# A helical minibinder on a DUF669 domain-containing protein from Bacillota

The target is a DUF669 domain-containing protein from Bacillota; the sequence shown may be one domain of it. The binder is a minibinder of 94 residues.

Target sequence: MADHELQWDSEIEKDGGEFIVLPAGEYDFTVTKFERGRFAGSDKLPACNQAKLTLTIHSPQGDVDVFDNLYLHTITEGLLSNFFAGIGQKKKGEKLRMNWGTVVGATGRVKLEVHEWTGNDGQPKKNNQVKTFIPADEVKQPGYTTPFPTQGSGFTPGQF

Starting design: SNRALAKLLRLLRAQPDPDARIDALYEQVKKHGRYMDQFVLDDILQTVLGLPASRIREGLDDDDIENIAQIFQFEAAAGDFTREAFRRLLEKSQ

A model of the two together, with the target as the first chain:
């Protein structure tokens, strides 16, 4: 269990990488990393600052890191509000002064989905993506199962 | 203009049949939509350009690929992302 130096002939078993892909569903998460970045801009979203987040998703299969970007622009303000509501810092209709210094260590629930594609080698590939954050005041009472998503992909056409 | 997109356009134009490759890239970007990220884009570029990742990195570094993926994600997320809009996006990077 304790970390130690390996010998040249030590056996190794643990594989590298973050290859667990969780079934689509709701999971507890912790924000484990936050970095400030800059979005270069596109036709639909002008250049703006961005928050680069690593979410560690907690599951019976183990912890999985999922990456998510948030953009500091009024065009995407609803997505910012969803995130802060998800970590319990914002209620519906409330004005919030964002504080990015407190997001690492924050927790909540998130709906994940699975994105599948064919890789450049012809092999099927998949990863987890954030569908939406679940507002902390909407986290279900004990004994309920939150329905798996009813709202589409979590990224509504025309939000840009 | 966007420097990362300009690098991508130059790389596409350096290959045989660049118009066909630009069209193939558009179809992949449209298909992935809001799910576009740097990992998906890295796979797409290898297929579209017919080059291994190491050769692509001679023209596009990791930051370029991340920036392009974010641009493509926003542009393709809505259902009105046309081939003409995609070509214009690339051309405006010059």
């Amino acid at each position: 269990m304790a970390d130690h130096e390996l010998q040249w002939d030590s056996e190794i078993e643990k594989d590298g990488g973050e290859f667990i892909v969780l079934p689509a569903g709701e999971y507890d998460f912790t924000v484990t990393k936050f970095e400030r970045g800059r979005f270069a801009g596109s036709d639909k979203l002008p250049a703006c600052n961005q928050a680069k987040l690593t979410l560690t998703i907690h599951s019976p299969q183990g912890d999985v890191d999922v990456f998510d970007n948030l953009y500091l622009h009024t065009i995407t303000e609803g997505l910012l509000s969803n995130f802060f509501a998800g970590i319990g810092q914002k209620k519906k209709g409330e004005k919030l002064r964002m504080n990015w210094g407190t997001v690492v260590g924050a927790t909540g629930r998130v709906k994940l989905e699975v994105h599948e594609w064919t890789g450049n080698d012809g092999q099927p590939k998949k990863n987890n993506q954030v569908k939406t954050f679940i507002p902390a005041d909407e986290v279900k009472q004990p004994g309920y199962t939150t329905p798996f998503p009813t709202q589409g992909s979590g990224f509504t056409p025309g939000q840009f | 203009s966007n420097r990362a997109l300009a690098k991508l356009l130059r790389l596409l134009r350096a290959q045989p049949d660049p118009d066909a490759r630009i069209d193939a890239l558009y179809e992949q970007v449209k298909k992935h939509g809001r799910y576009m990220d740097q990992f998906v884009l890295d796979d797409i570029l290898q297929t579209v350009l017919g080059l291994p990742a190491s050769r692509i990195r001679e023209g596009l570094d990791d930051d370029d690929i991340e920036n392009i993926a974010q641009i493509f994600q926003f542009e393709a997320a809505a259902g009105d992302f046309t081939r003409e809009a995609f070509r214009r996006l690339l051309e405006k990077s010059q």

The complexes are modelled, and every effect on binding comes from a structure prediction model's scoring of the interface, not from measurement. Whether any of these designs binds in reality is unknown.

The site has two halves. One is a strand surface on which the target displays Glu113, His115, Trp117, Lys125, Asn127 and Gln129. The binder meets it with the end of helix 2, the loop after it, and helix 3. There, binder His32 hydrogen-bonds to target His115, binder Tyr35 lies against Glu113, His115 and Gln129, and binder Asp43 forms a salt bridge with Lys125.

The other half combines a loop, target Ala40 to Leu45, with neighbouring strand residues Phe39, Gln50, Lys52 and Tyr71. Helix 5 of the binder covers it: Phe74 sits among apolar target side chains, Glu75 hydrogen-bonds along the loop, and Glu66 pairs with Lys52. Below, each design is compared with its parent, the best design so far.

1. The first design combines p.His32Asn in helix 2 with p.Gln46Thr in helix 3. So, the variant versus the parent: the two are predicted to bind the same. Asn32 keeps the hydrogen bond to target His115 and rests against that residue, but gives up the parent's contact with Trp117. Thr46 still touches target Asn120, as Gln46 did. The retained polar contact may be why the exchange costs so little. The parent is unchanged.

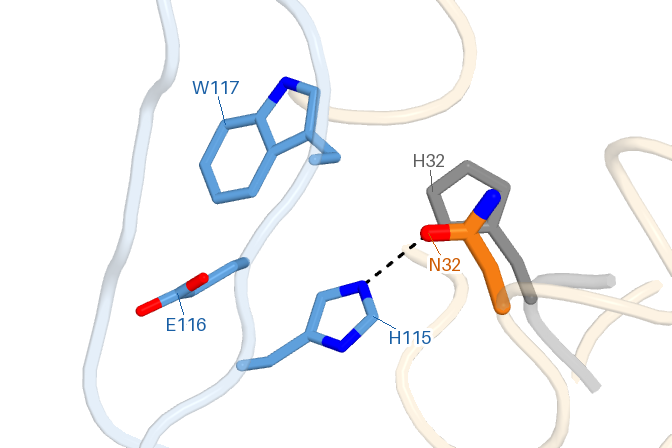
Replacement p.His32Asn beside target His115, Glu116 and Trp117, with the old side chain in gray, the new one in orange and the target in blue. Throughout, dashed lines are the polar contacts of just the one model drawn; the discussion ignores those that don't recur across predictions.

2. Two helix 3 replacements follow, p.Asp43Val and p.Gln46Arg. For this pair, the model expects binding to fall. Asp43 had hydrogen bonds to target Trp117 and Asn120 and a salt bridge with Lys125; Val43 merely rests against Gly119 and Asn120. Arg46 only grazes Asn120. Valine can neither carry charge nor hydrogen-bond through its side chain, a likely reason for the loss, though the share of each replacement is not separated. The parent stays.

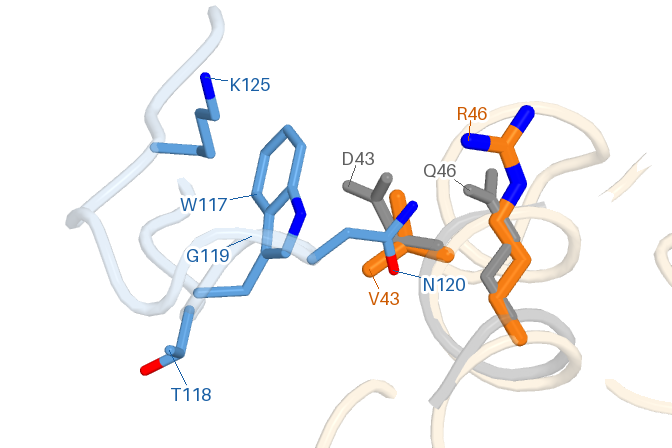
Replacements p.Asp43Val and p.Gln46Arg near target Trp117, Gly119, Asn120 and Lys125.

3. The next design pairs p.His32Asn with p.Tyr35Thr, in the loop after helix 2. Where both are made, this binder's affinity is predicted to slip. Asn32 behaves as before. Thr35 keeps its backbone hydrogen bond to target Gln129 and gains one to His115, but no longer reaches Glu113. Threonine lacks an aromatic ring to lay against this surface, which may explain the fall. Asn32 was tolerated in the first design, so suspicion rests on Thr35, without proof. The parent is retained.

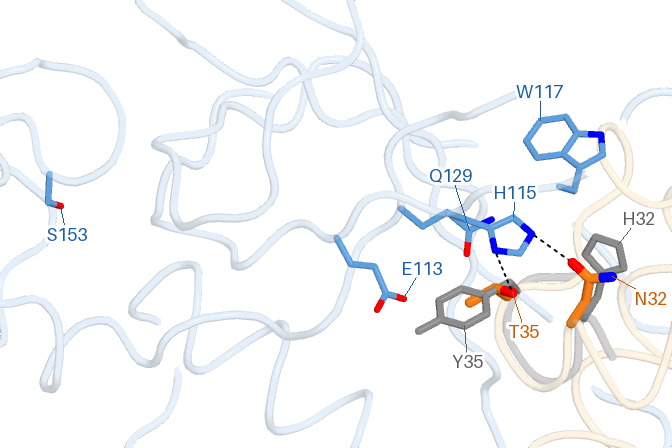
Replacements p.Tyr35Thr and p.His32Asn near target Glu113, His115, Trp117 and Gln129.

4. Here p.His32Asn is joined by p.Glu75Gln in helix 5. With these replacements, the binder is modelled as holding the target less firmly. Glu75 had hydrogen-bonded to target Ser42 and to the backbone of Asp43 and Lys44, while its own backbone bonded to Lys44. Gln75 keeps only a side-chain hydrogen bond to the backbone of Lys44. This thinner polar network is a plausible cause, although Asn32 is also present. The parent does not change.

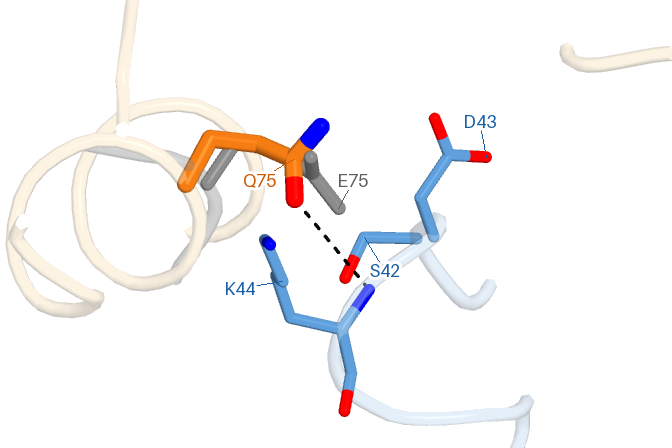
Replacement p.Glu75Gln at the target loop residues Ser42, Asp43 and Lys44.

5. This design carries p.Arg34Phe, in the loop after helix 2, and p.Ala78Asp, just beyond helix 5. Predicted binding after the two replacements is worse than that of the parent. Arg34 had a salt bridge with target Glu113 and contact with Phe155; Phe34 only brushes Glu113, Gln129 and Val130. Asp78 gains a salt bridge with target Lys44, yet the design still loses. One inference is that a bulky apolar side chain finds little to hold at position 34. The parent remains.

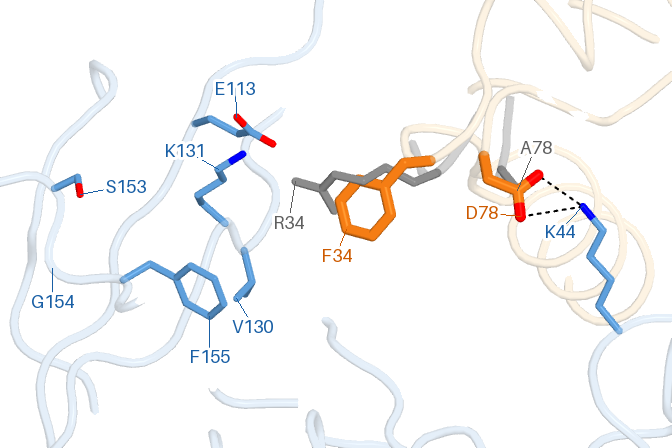
Replacements p.Arg34Phe and p.Ala78Asp near target Lys44, Glu113, Val130 and Phe155.

6. Both replacements now fall in helix 5: p.Glu66Arg and p.Phe74Tyr. So, the variant versus the parent: the variant is predicted to bind weaker. Glu66 had paired with target Lys52, whereas Arg66 lies against it. Tyr74 leaves target Phe39 and Tyr71, keeps Leu45 and Thr76, and adds Lys44 and Phe160. Placing a positive charge beside Lys52 probably hurts, but the contribution of Tyr74 cannot be told apart from it. The parent is kept.

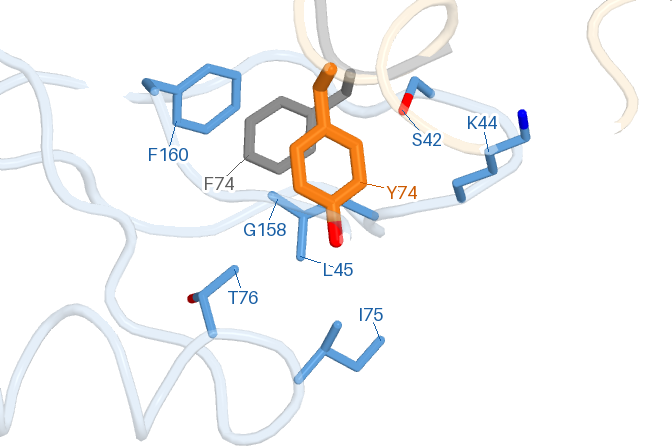
Replacement p.Phe74Tyr among target Lys44, Leu45, Thr76 and Phe160.

7. The next pair is p.Asp43Ala in helix 3 and p.Gln70Glu in helix 5. For this design, the model expects binding to fall. Ala43 has no lasting contact with the target, so the hydrogen bonds to Trp117 and Asn120 and the salt bridge with Lys125 all disappear. Glu70 stays against target Phe39, keeps its hydrogen bond to Gln50 and adds others to Asn69 and Tyr71. The lost polar contacts of Asp43 may outweigh these additions. The parent stands.

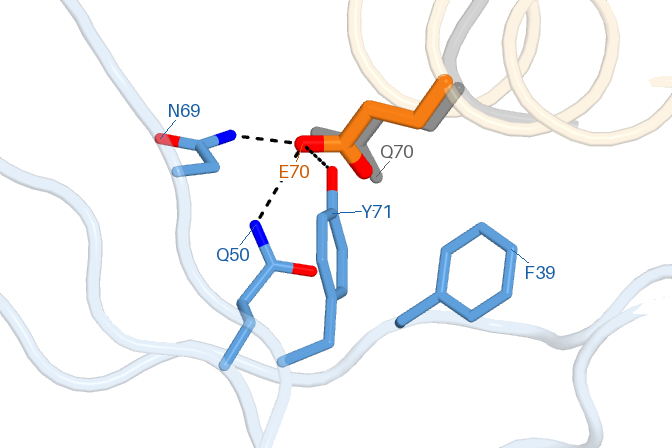
Replacement p.Gln70Glu near target Phe39, Gln50, Asn69 and Tyr71.

8. This design joins p.Tyr35His in the loop with p.Gln70Ser in helix 5. Where they are made, this binder's affinity is predicted to climb by a large margin. His35 gives up Glu113 but stays against target His115, keeps its backbone hydrogen bond to Gln129 and adds one from its side chain. Ser70 still touches target Phe39 and exchanges a hydrogen bond to Gln50 for one to Tyr71. Histidine keeps an aromatic ring in less space, which may help, but the contacts do not account for so large a gain or divide it between the two. This design, with His35 and Ser70, becomes the parent.

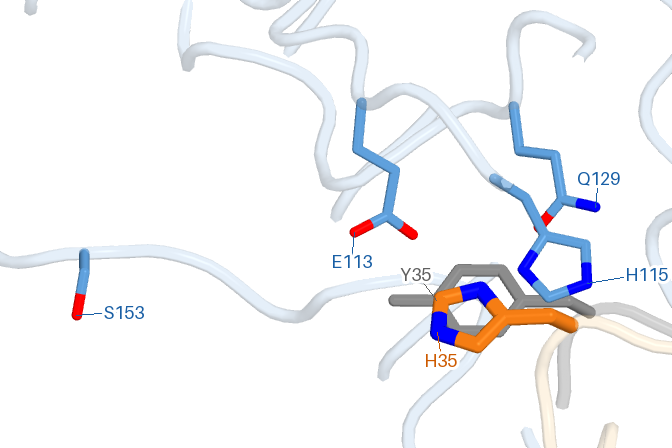
Replacement p.Tyr35His near target Glu113, His115 and Gln129.

9. On the new parent, p.His32Asn is combined with p.Arg34Ala. With them, the binder is predicted to hold the target just as firmly. Asn32 keeps its hydrogen bond to target His115 but loses the surrounding contact with His115 and Trp117. Ala34 abandons the salt bridge with Glu113. Meanwhile His35 hydrogen-bonds to Glu113 instead of using its side chain on Gln129, and Gln46 gains a hydrogen bond to Asn120. These shifts may compensate. The parent is not replaced.

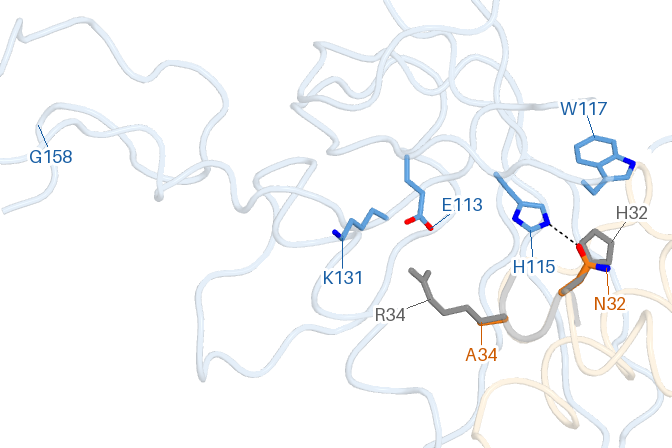
Replacements p.His32Asn and p.Arg34Ala near target Glu113, His115 and Trp117.

10. The next design has p.Glu75Arg in helix 5 and p.Lys92Ala in helix 6. Predicted binding after these replacements is worse than that of the parent. Arg75 forms a salt bridge with target Asp43, but it sits close to the like charge of Lys44 and loses the hydrogen bonds Glu75 made along the loop. Ala92 gives up a separate salt bridge with Asp43. The poorer hydrogen bonding at position 75 is a likely factor, with Ala92 possibly adding to it. The parent stays in place.

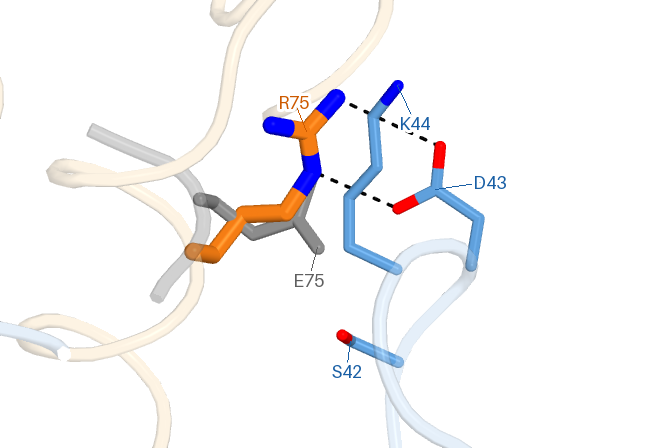
Replacement p.Glu75Arg at target Ser42, Asp43 and Lys44.

11. Now p.Asp37Tyr, in the loop before helix 3, is paired with p.Gln73Phe in helix 5. So, the variant versus the parent: the variant is predicted to bind far weaker. Asp37 had hydrogen-bonded to target Asn127 and Gln129; Tyr37 only lies against Gln129. Position 73 has no lasting contact with the target before or after. Loss of the Asp37 hydrogen bonds is the clearest visible change, though it may not explain the whole drop. The parent holds its place.

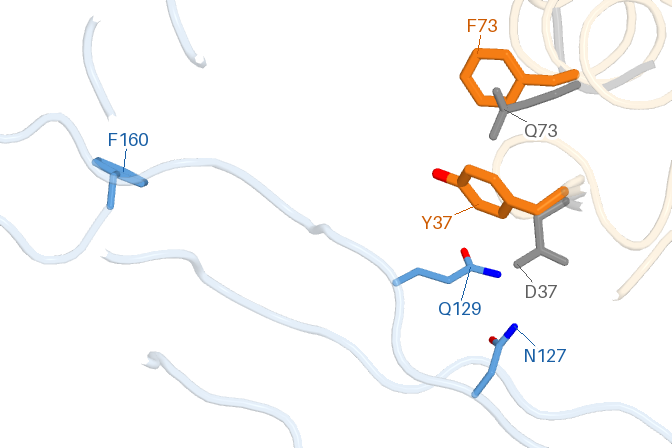
Replacements p.Asp37Tyr and p.Gln73Phe near target Asn127, Gln129 and Phe160.

12. Two helix 3 replacements come next, p.Phe39Tyr and p.Gln46Ser. For them, the model expects binding to fall. Tyr39 stays against target Phe67 and adds Trp117, and Ser46 still touches Asn120. Nearby, however, binder Asp43 loses its hydrogen bonds to Asn120. That disturbance is a possible reason for the fall, and either replacement could be its source. The parent is unaltered.

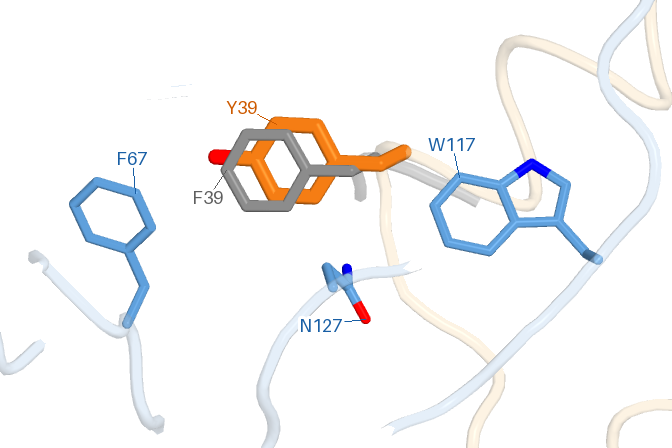
Replacement p.Phe39Tyr near target Phe67, Trp117 and Asn127.

13. This design tests p.His35Trp in the loop with p.Ala77Thr in helix 5. Where these are made, this binder's affinity is predicted to drop far. Trp35 spreads over target Glu113, Val114 and His115 and keeps its backbone hydrogen bond to Gln129, but not the one from the side chain. Residue 77 has no lasting target contact in either form. Tryptophan is probably too large here, despite the wider contact it makes. The parent, with His35, remains.

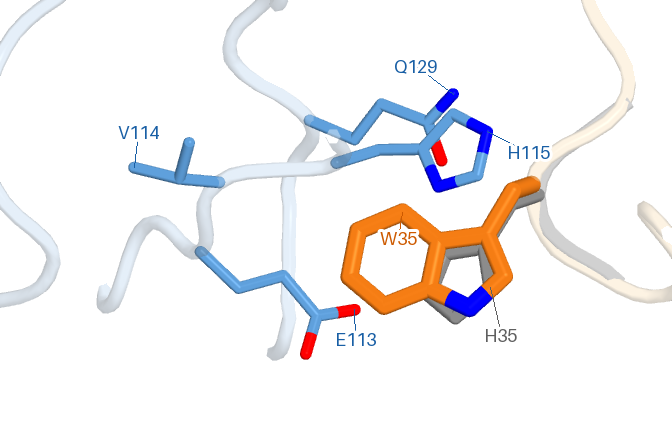
Replacement p.His35Trp near target Glu113, Val114, His115 and Gln129.

14. Helix 5 is changed by p.Phe74Ile, and the loop beyond it by p.Ala78Asn. With these, the binder is predicted to hold the target more firmly. Ile74 keeps target Phe39, Leu45 and Tyr71 while leaving Thr76 and Phe160. Asn78 only grazes Lys44, as Ala78 did. A compact aliphatic side chain may suit the apolar patch better than a ring, even with fewer contacts. This design, with Ile74 and Asn78 added to His35 and Ser70, becomes the parent.

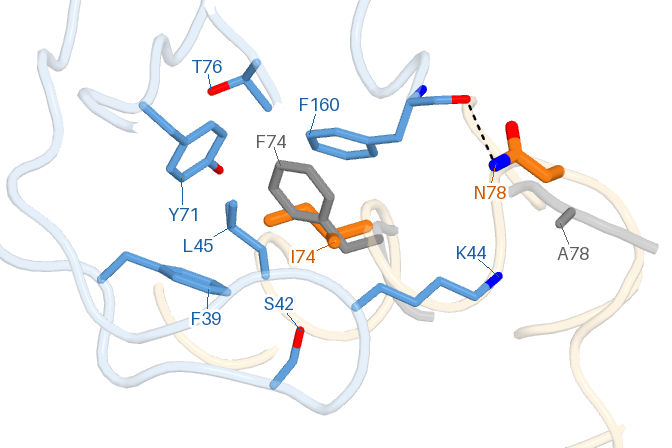
Replacements p.Phe74Ile and p.Ala78Asn near target Phe39, Leu45, Tyr71 and Phe160.

15. The next design puts p.Gln15Arg, in a loop away from the target, together with p.Asn78Ala. Predicted binding after the two is on par with that of the parent. Arg15, like Gln15, has no lasting contact with the target, and Ala78 skims Lys44 much as Asn78 does. Since residue 78 has returned to alanine without a predicted loss, the previous gain probably owes more to Ile74 than to Asn78. The parent is carried on unchanged.

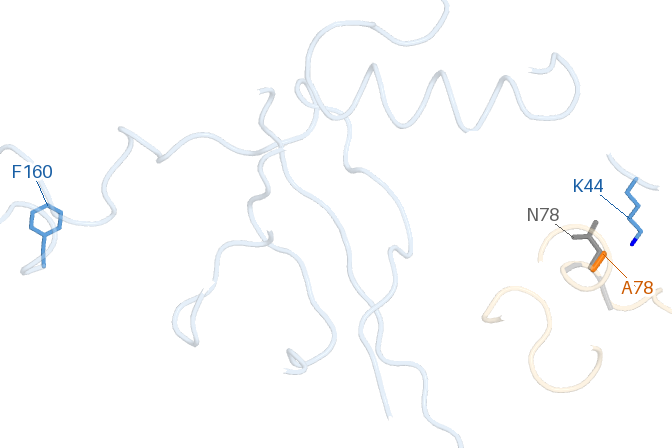
Replacement p.Asn78Ala near target Lys44 and Phe160.

16. Here p.Asp37Ser, in the loop, is combined with p.Leu89Val in helix 6. So, the variant versus the parent: the variant is predicted to bind weaker. Ser37 makes no lasting contact, so the hydrogen bonds to target Asn127 and Gln129 are gone again. Val89 loses Leu89's contact with Ser42 and only skims Asp43. Serine is shorter than aspartate and uncharged, a plausible reason for the loss, but Val89 may share in it. The parent is kept as it is.

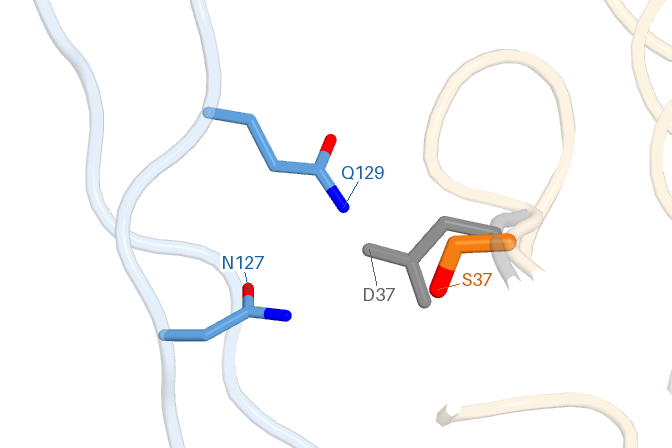
Replacement p.Asp37Ser near target Asn127 and Gln129.

17. This design contains p.Arg34Trp, in the loop, and p.Arg88Lys in helix 6. For this pair, the model expects binding to fall. Trp34 trades the salt bridge with target Glu113 for glancing contact with Leu79 and Gln129. Lys88 no longer forms the salt bridge that Arg88 made with Asp43. Ala34 was tolerated earlier, so the missing Glu113 bridge alone is an unlikely cause; the bulk of tryptophan or the change at 88 may matter more. The parent stands.

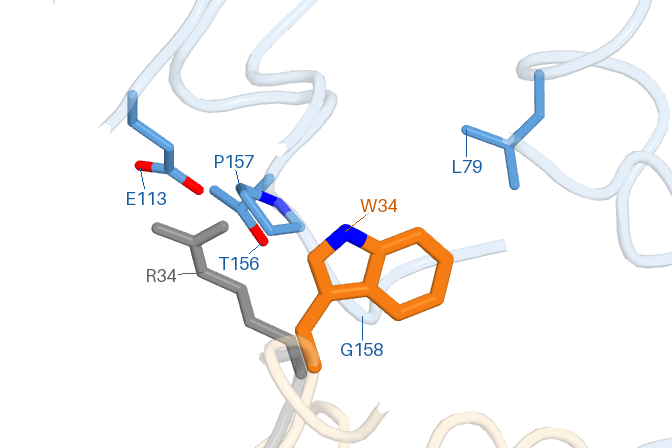
Replacement p.Arg34Trp near target Leu79, Glu113, Thr156 and Pro157.

The best design by prediction is therefore the parent of that last comparison. It differs from the starting design by p.Tyr35His, p.Gln70Ser, p.Phe74Ile and p.Ala78Asn, and its predicted binding is far better.

Final design: SNRALAKLLRLLRAQPDPDARIDALYEQVKKHGRHMDQFVLDDILQTVLGLPASRIREGLDDDDIENIASIFQIEAANGDFTREAFRRLLEKSQ

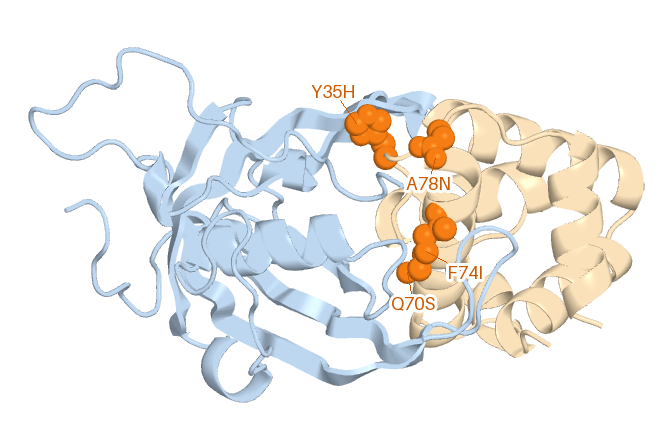
The whole final complex, with the target in pale blue, the binder in pale orange and the side chains that differ from the starting design as orange spheres.

What this target wants from a binder, as far as the predictions show, is small, well-placed polar groups around a compact apolar centre. On the strand surface they favor histidine at position 35, against target His115 and Gln129; threonine and tryptophan both appear in losing designs. They favor aspartate at 37, facing Asn127 and Gln129, and at 43, facing Trp117 and Asn120. Every design that replaced either aspartate lost, though always with a second change present. Position 32 accepts histidine or asparagine, both able to hydrogen-bond to His115. Position 34 tolerates alanine, but large aromatic side chains there are best avoided.

Over the target's loop and its neighbouring strands, the predictions favor isoleucine at 74, against Phe39, Leu45 and Tyr71, and glutamate at 75, which hydrogen-bonds along Ser42 to Lys44. Serine at 70 belongs to the design with the largest gain, but its own share is unknown. Glutamate at 66 suits Lys52, and a positive charge there is a poor prospect. In helix 6, Arg88 and Lys92 pair with target Asp43, and Leu89 rests on Ser42; designs that altered them lost, but never through that change alone. Residue 78 matters little as alanine or asparagine. Above all, added bulk or extra contact is no guarantee of better predicted binding: Trp35 touches more of the target and fares far worse, while Ile74 touches less and belongs to a better design.